A minibinder against an alphaproteobacterial maleylacetoacetate isomerase

The surface that the binder covered on maleylacetoacetate isomerase from Alphaproteobacteria was assembled from several helices and the loops beside them, and mixed hydrophobic patches with charged side chains. Every structure described here was computed, and every effect on binding is a prediction rather than a measurement.

The target sequence was: MTDASQPLEFYGYWRSNAMYRLRVALNLKGVPYREIPVDLDAGEQHAPDFVARNPMAAVPALIDGDLPPLTQSLALLEYLEERYPEPPILPADARGRARVRALAATVAADTHPLLVPRVRHYLTERGGFDADAFRAWVTHWVGQGLVGLEANLAHSPETGRFCHGDRITMADICVSGLALIGRVFKLDLPETPVLSGIVQRCLAEEAFARAEPSRQPDAPKG

The starting binder, 65 residues long, was: RRRMTIEDLSPRNQRRHRAMVKNIVADGMMDEDEAEELAVDILNELADNDDELDKVIRLLSFGVY

Computed backbone of the complex, before any changes:
């Protein structure tokens, strides 16, 4: 660990799925970090102080001294891989890197962005969505993402114990977060046996267990 | 065994009910009445199994955020 006396500092939130991805990566790499909570339930991401730091009003955001914070969970996963290359969360070869990145982007670029607070608020305030309509929206897009991920995992010889071979990559980090969305709501989601097996193996890892929202310092005590 | 109402729950399970309802409502996929009913259903099903109940409460933490 290159500098254990100076932990990285992130703006995050205990329930943030995008911050969960970063926690897992940091835990896998043994990199110490500290989260500064931005209460997304209270709308703190819209406070002028935070918007000045991240105009997209989103977490995670990595503080970098006096420079503008680094943002976007996929970009931050790449940054962590470059800064802390061992253990790797990408394979070494160009095809494997492209495949892992595509699987991660299916979650973080294509699917999860349709579910975030700013989209929900627009749909309810401008689109007239009630809770049932938003639940149908989430069910549809999570379902489409899961179908695509399952097909790509089931039909590739590159899938192993994890998304790409037998080592955890950023693909596993991203798909695990998506697969857990709304489990308690009993959403009518497709069967994903290959993906579910991978997610179960990921959740058994200490790096994933330590990243769980309920285990974060800013999680409410019940 | 009869289905418990909110008033039948222990003080700890009443706190769990409030916490679950808050997280469910925050995700925007149920109104408060539906969320309260789901939380009571979970507590009725799992009241005698604290470990499984805690696991379900932890899963509720993985919202849509």
């Amino acid at each position: 660990m290159t500098d254990a006396s100076q932990p990285l500092e992130f703006y995050g939130y205990w329930r943030s799925n995008a911050m969960y991805r970063l926690r897992v990566a940091l835990n896998l790499k043994g990199v110490p970090y500290r989260e500064i909570p931005v209460d997304l339930d209270a709308g703190e991401q819209h406070a002028p102080d935070f918007v000045a730091r991240n105009p997209m009003a989103a977490v995670p955001a990595l503080i970098d001294g006096d420079l503008p914070p680094l943002t976007q969970s996929l970009a931050l996963l790449e940054y962590l891989e470059e800064r802390y290359p061992e253990p790797p969360i990408l394979p070494a070869d160009a095809r494997g890197r492209a495949r892992v990145r595509a699987l991660a982007a299916t979650v973080a670029a294509d699917t999860h962005p349709l579910l975030v607070p700013r989209v929900r608020h627009y749909l309810t305030e401008r689109g007239g969505f009630d809770a049932d309509a938003f639940r149908a929206w989430v069910t549809h897009w999570v379902g489409q993402g899961l179908v695509g991920l399952e097909a790509n995992l089931a039909h590739s010889p590159e899938t192993g114990r994890f998304c790409h071979g037998d080592r955890i990559t950023m693909a596993d980090i991203c798909v695990s977060g998506l697969a857990l969305i709304g489990r308690v709501f009993k959403l009518d989601l497709p069967e994903t046996p290959v993906l579910s097996g991978i997610v179960q193996r990921c959740l058994a890892e200490e790096a994933f267990a330590r990243a769980e929202p309920s285990r974060q310092p800013d999680a409410p005590k019940g | 065994r009869r289905r418990m109402t909110i008033e039948d729950l222990s003080p700890r399970n009443q706190r769990r009910h409030r916490a679950m309802v808050k997280n469910i409502v925050a995700d925007g996929m149920m109104d408060e009445d539906e969320a309260e009913e789901l939380a009571v259903d979970i507590l009725n099903e799992l009241a005698d199994n604290d470990d499984e109940l805690d696991k379900v409460i932890r899963l509720l933490s993985f919202g849509v955020y």

The binder had three helices and met the target mainly through the end of helix 1, the following loop, the end of helix 3 and the C-terminal tail. A script chose the mutations, and each candidate was built from and compared with the incumbent, the best design up to that point. Mutated residues always belong to the binder, and target residues are labelled as such.

The first candidate was D27->Y + G28->F + M29->L + G63->V. D27 had formed a salt bridge with target R15, M29 had rested against target F134, R135, V138 and F185, and both glycines had only grazed the surface. The set was predicted to impair binding severely. No reliable complex emerged, perhaps because the salt bridge was removed and two flexible positions acquired bulky side chains.

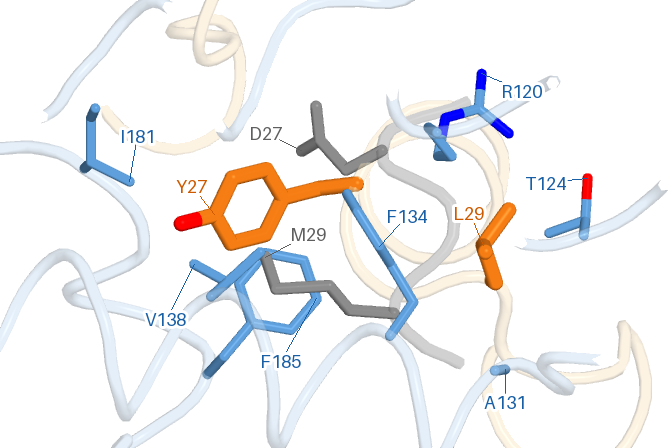
M29->L and D27->Y, overlaid on the earlier pose near target F134, V138 and F185, with old side chains gray, new ones orange and target residues blue. Here and below, any dashes link polar atoms that lie close in one sampled model; some don't hold up in repeat predictions, and the text doesn't count them.

The next candidate, I24->L + S61->K + F62->M + G63->A, altered the contact of I24 with target F185, of S61 with target R15 and P213, and of F62 with target Y20, L180, E212 and P213. It was computed to be strongly unfavorable. The binder could not be placed with confidence; methionine may have filled the phenyl ring's space poorly, although any of the mutations could have been responsible.

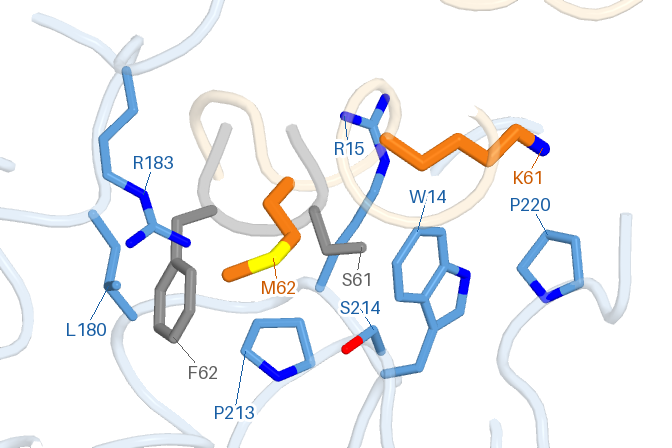
F62->M and S61->K near target R15, L180 and P213.

In N23->Y + I24->V + G28->E + F62->V, the same phenylalanine was replaced along with N23, which had lain against target W14 and R15. Predicted binding was greatly impaired. No credible pose remained, plausibly because two hydrophobic contacts shrank while a large ring arrived at position 23.

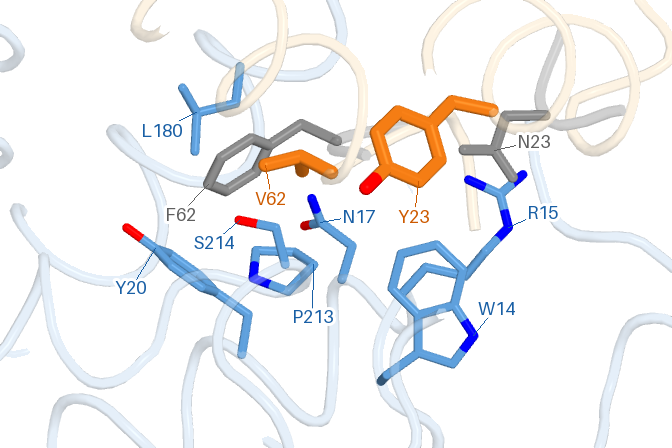
F62->V and N23->Y near target W14, R15, Y20 and L180.

V64->L + Y65->K changed only the tail. V64 had touched target V138, while Y65 had contacted target Y13, R15 and L40 and hydrogen-bonded to target D41. The pair was computed to be roughly neutral and was not kept. L64 additionally reached target F134, and K65 formed a salt bridge with target D41 but sat near the like charge of target R15, so gains and costs may have cancelled. Backbone hydrogen bonds to target N17 and H112 survived the change of side chains.

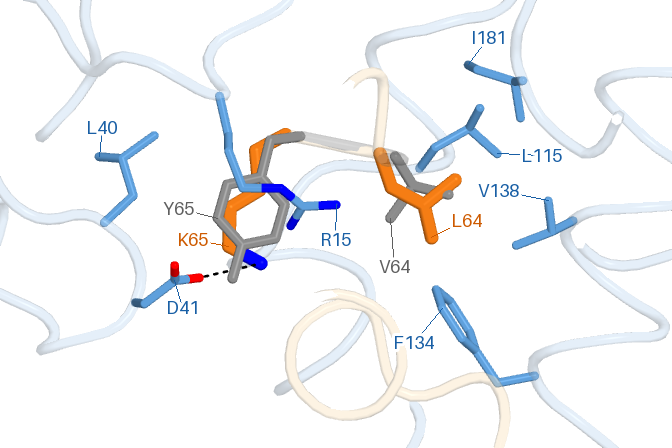
Y65->K and V64->L near target R15, D41, F134 and V138.

R15->K + A26->Y + D27->R + L60->F followed. Binder R15 had brushed target G222, the A26 backbone had bonded to target R120, and both D27 and L60 had engaged target R15, with L60 also touching target V184. The combination was computed to be highly unfavorable. It gave no dependable structure, and one likely cause was an arginine placed where an acid had paired with the target's arginine.

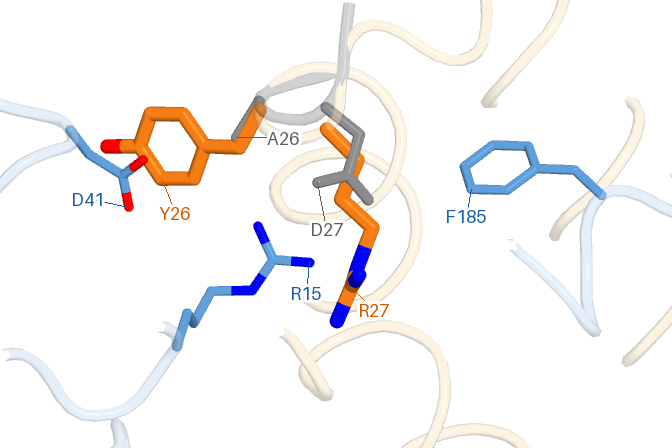
D27->R and A26->Y, overlaid on the earlier pose near target R15, D41 and F185.

I42->W + L59->I involved helices 2 and 3. Both original residues had made only marginal contact with target V184, as had L59 with target L180. The pair was predicted to improve binding greatly and became the incumbent. W42 lay against target R183, V184 and K186, and hydrogen-bonded to the backbone of target V184, while I59 settled on target R183 and V184. An indole offers both a broad nonpolar face and a hydrogen-bond donor, which probably suited this patch, although neither mutation was tested alone. Elsewhere, binder L38 gained contact with target F185, and binder L60 largely withdrew.

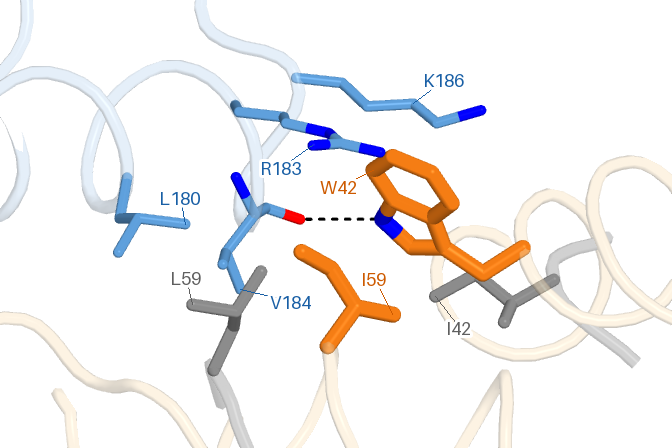
I42->W and L59->I near target R183, V184 and K186, with the old binder overlaid on the new pose.

On this background, A26->E + D27->W + G28->N + M29->Y rewrote the turn after helix 1, which had engaged target R15, R120 and the patch around target F185. A large impairment of binding was predicted. The model found no convincing pose, possibly because the salt bridge was lost and the turn was crowded with aromatic rings.

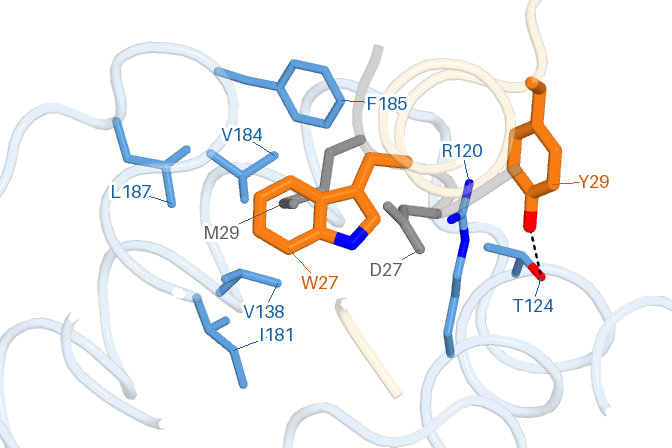
D27->W and M29->Y near target R120, V138 and F185.

R16->I + L38->F + E45->N + I59->Y spanned all three helices. R16 had touched target G222, L38 target F185 and K186, and I59 target R183 and V184, while E45 had formed a salt bridge with target K186. The result was computed to be very unfavorable. With no trustworthy complex to inspect, the lost charge pair and the added bulk at positions 38 and 59 were both possible causes.

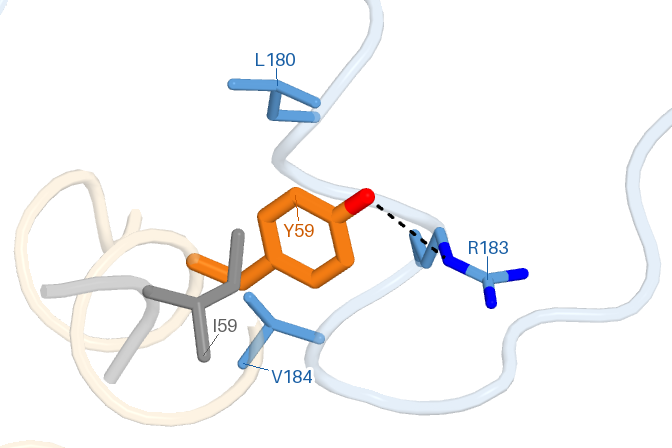
I59->Y near target L180, R183 and V184.

In E34->M + D41->E + R58->P + F62->M, binder D41 had scarcely met the target, whereas E34 and R58 had formed salt bridges with target R135 and E212, respectively, and F62 had occupied its hydrophobic site. These mutations were predicted to impair binding sharply. No pose was well supported; besides removing charge pairs and a ring, the set introduced a proline that may have distorted helix 3.

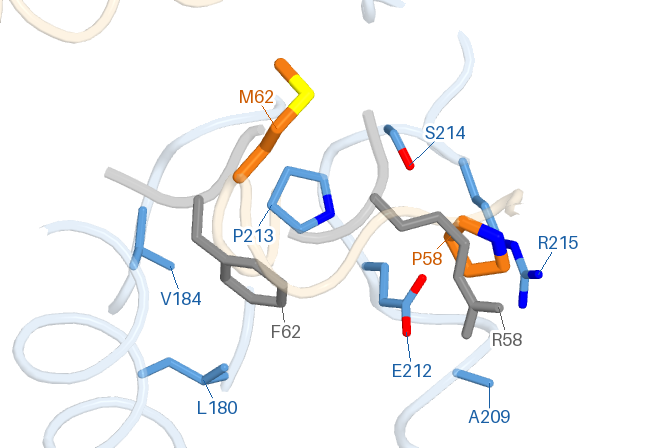
F62->M and R58->P, overlaid on the earlier pose near target L180, E212 and P213.

R16->Y + G28->Y + F62->R + Y65->G removed both aromatic residues of the tail, including Y65, which by now rested on target P117, and changed two lightly contacting positions. The candidate was computed to be markedly unfavorable. Its placement was uncertain, as might be expected if a charged arginine was ill suited to the space beside target Y20, L180 and V184.

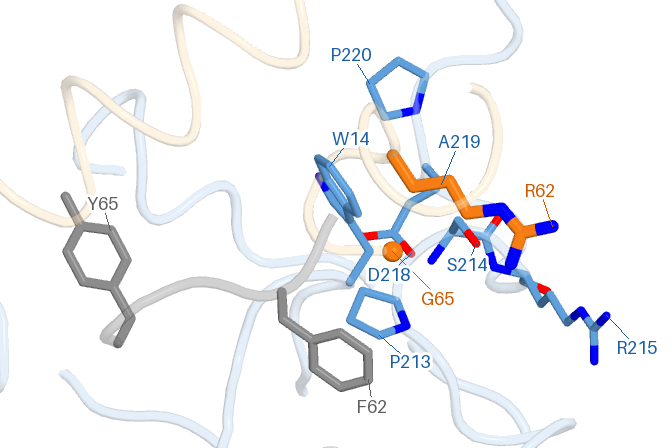
F62->R and Y65->G, overlaid on the earlier pose near target W14, P213 and R215.

M29->Y + I59->K + L60->V + S61->D affected the hydrophobic contacts of M29 and I59, the now peripheral L60, and S61, whose hydroxyl had bonded to the backbone of target S214. Binding was predicted to be heavily impaired. No firm pose resulted, and the two new charges in helix 3 may have been poor substitutes for a nonpolar contact and a small hydrogen-bond donor.

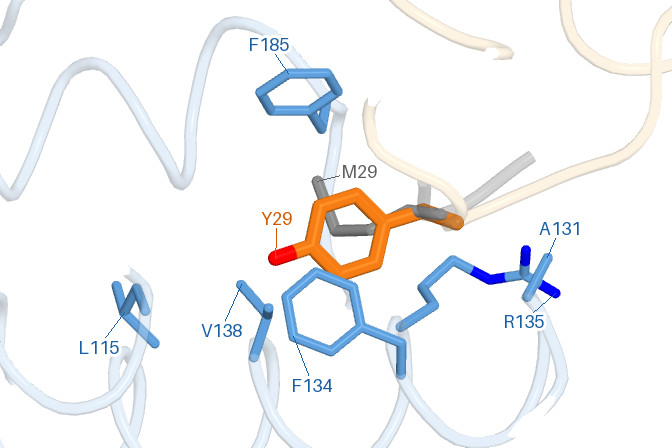
M29->Y, overlaid on the earlier pose near target F134, V138 and F185.

Next came M29->D + E45->Y + G63->V + V64->W. Alongside the contacts of M29 and E45, the G63 backbone had bonded to target N17, and V64 had touched target L115 and V138. The computed effect was strongly unfavorable. The complex could not be modelled reliably, perhaps because an acid faced a hydrophobic patch or the tail had become too bulky.

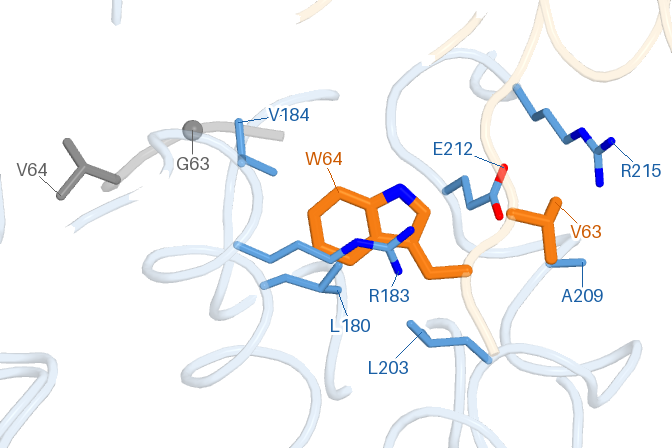
V64->W and G63->V, overlaid on the earlier pose near target L180, R183 and V184.

G28->M + M29->L + M30->Q + G63->N again exchanged both glycines and M29, together with M30, which had lightly touched target A131, R135 and F185. This was predicted to impair binding substantially. No believable pose was obtained. Glycine permits backbone angles that other residues resist, so the loops may have lost their shape.

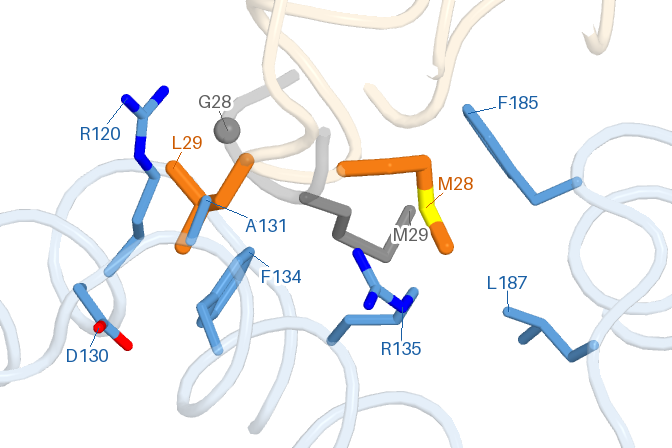
M29->L and G28->M, overlaid on the earlier pose near target R120, F134 and F185.

N23->A + M29->I + V64->L + Y65->K combined the earlier tail pair with mutations at N23, which had touched target W14 and R15, and at M29 on the patch around target F185. The set was predicted to improve binding and became the incumbent. A23 kept both contacts and added a backbone hydrogen bond to target R15. I29 retained target R135, V138 and F185 but gave up target F134, which L64 now covered along with target V138 and F185. K65 again paired with target D41, and helix 1 gained contacts with target P220, K221 and G222. I29 and L64 may have shared the patch more effectively, but since the tail pair had been neutral on a different background, no single mutation could be credited.

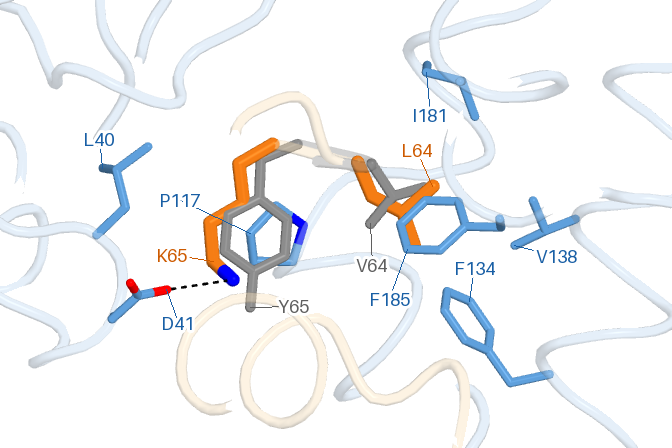
Y65->K and V64->L near target D41, P117, F134 and F185.

R15->Y + L60->G + F62->M + L64->V replaced binder R15, which had rested on target G222, the marginal L60, and two hydrophobic tail contacts. It was computed to be deeply unfavorable. The pose was no longer confident, possibly because the tail lost packing while glycine loosened helix 3.

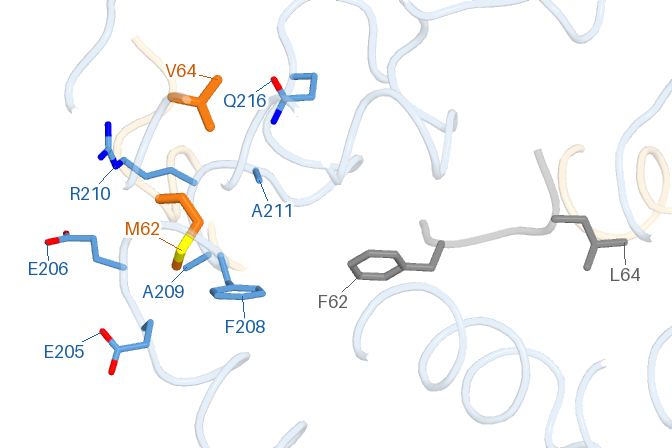
L64->V and F62->M, overlaid on the earlier pose near target F208, A209 and R210.

The best design overall therefore carried N23->A + M29->I + I42->W + L59->I + V64->L + Y65->K. It had a confidently modelled interface and was predicted to bind far better than the starting binder.

Its sequence was: RRRMTIEDLSPRNQRRHRAMVKAIVADGIMDEDEAEELAVDWLNELADNDDELDKVIRILSFGLK

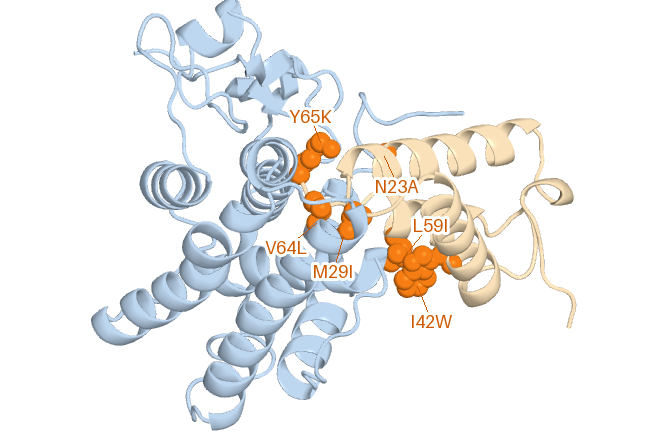
The final complex, with the target pale blue, the binder pale orange and side chains that differ from the start as orange spheres.

Taken together, the predictions favored hydrophobic coverage around target V184 and F185: tryptophan at binder position 42, isoleucine at 59, and aliphatic side chains at 29 and 64. They also favored phenylalanine at 62, against target Y20, L180 and P213, and a tail whose backbone bonded to target N17 and H112. Alanine was accommodated at 23, and either tyrosine or lysine at 65. Around these contacts, binder D27, E45, R58 and K65 paired with target R15, K186, E212 and D41, respectively.

Every candidate that replaced binder D27, G28, F62 or G63 was computed to be strongly unfavorable, as were those with leucine, tyrosine or aspartate at 29, or tyrosine or lysine at 59. Because these mutations always came in groups, their individual costs remained unknown. The predictions nonetheless favored keeping the loop glycines, the phenyl ring and the complementary charges, and avoiding new charges on the hydrophobic patches.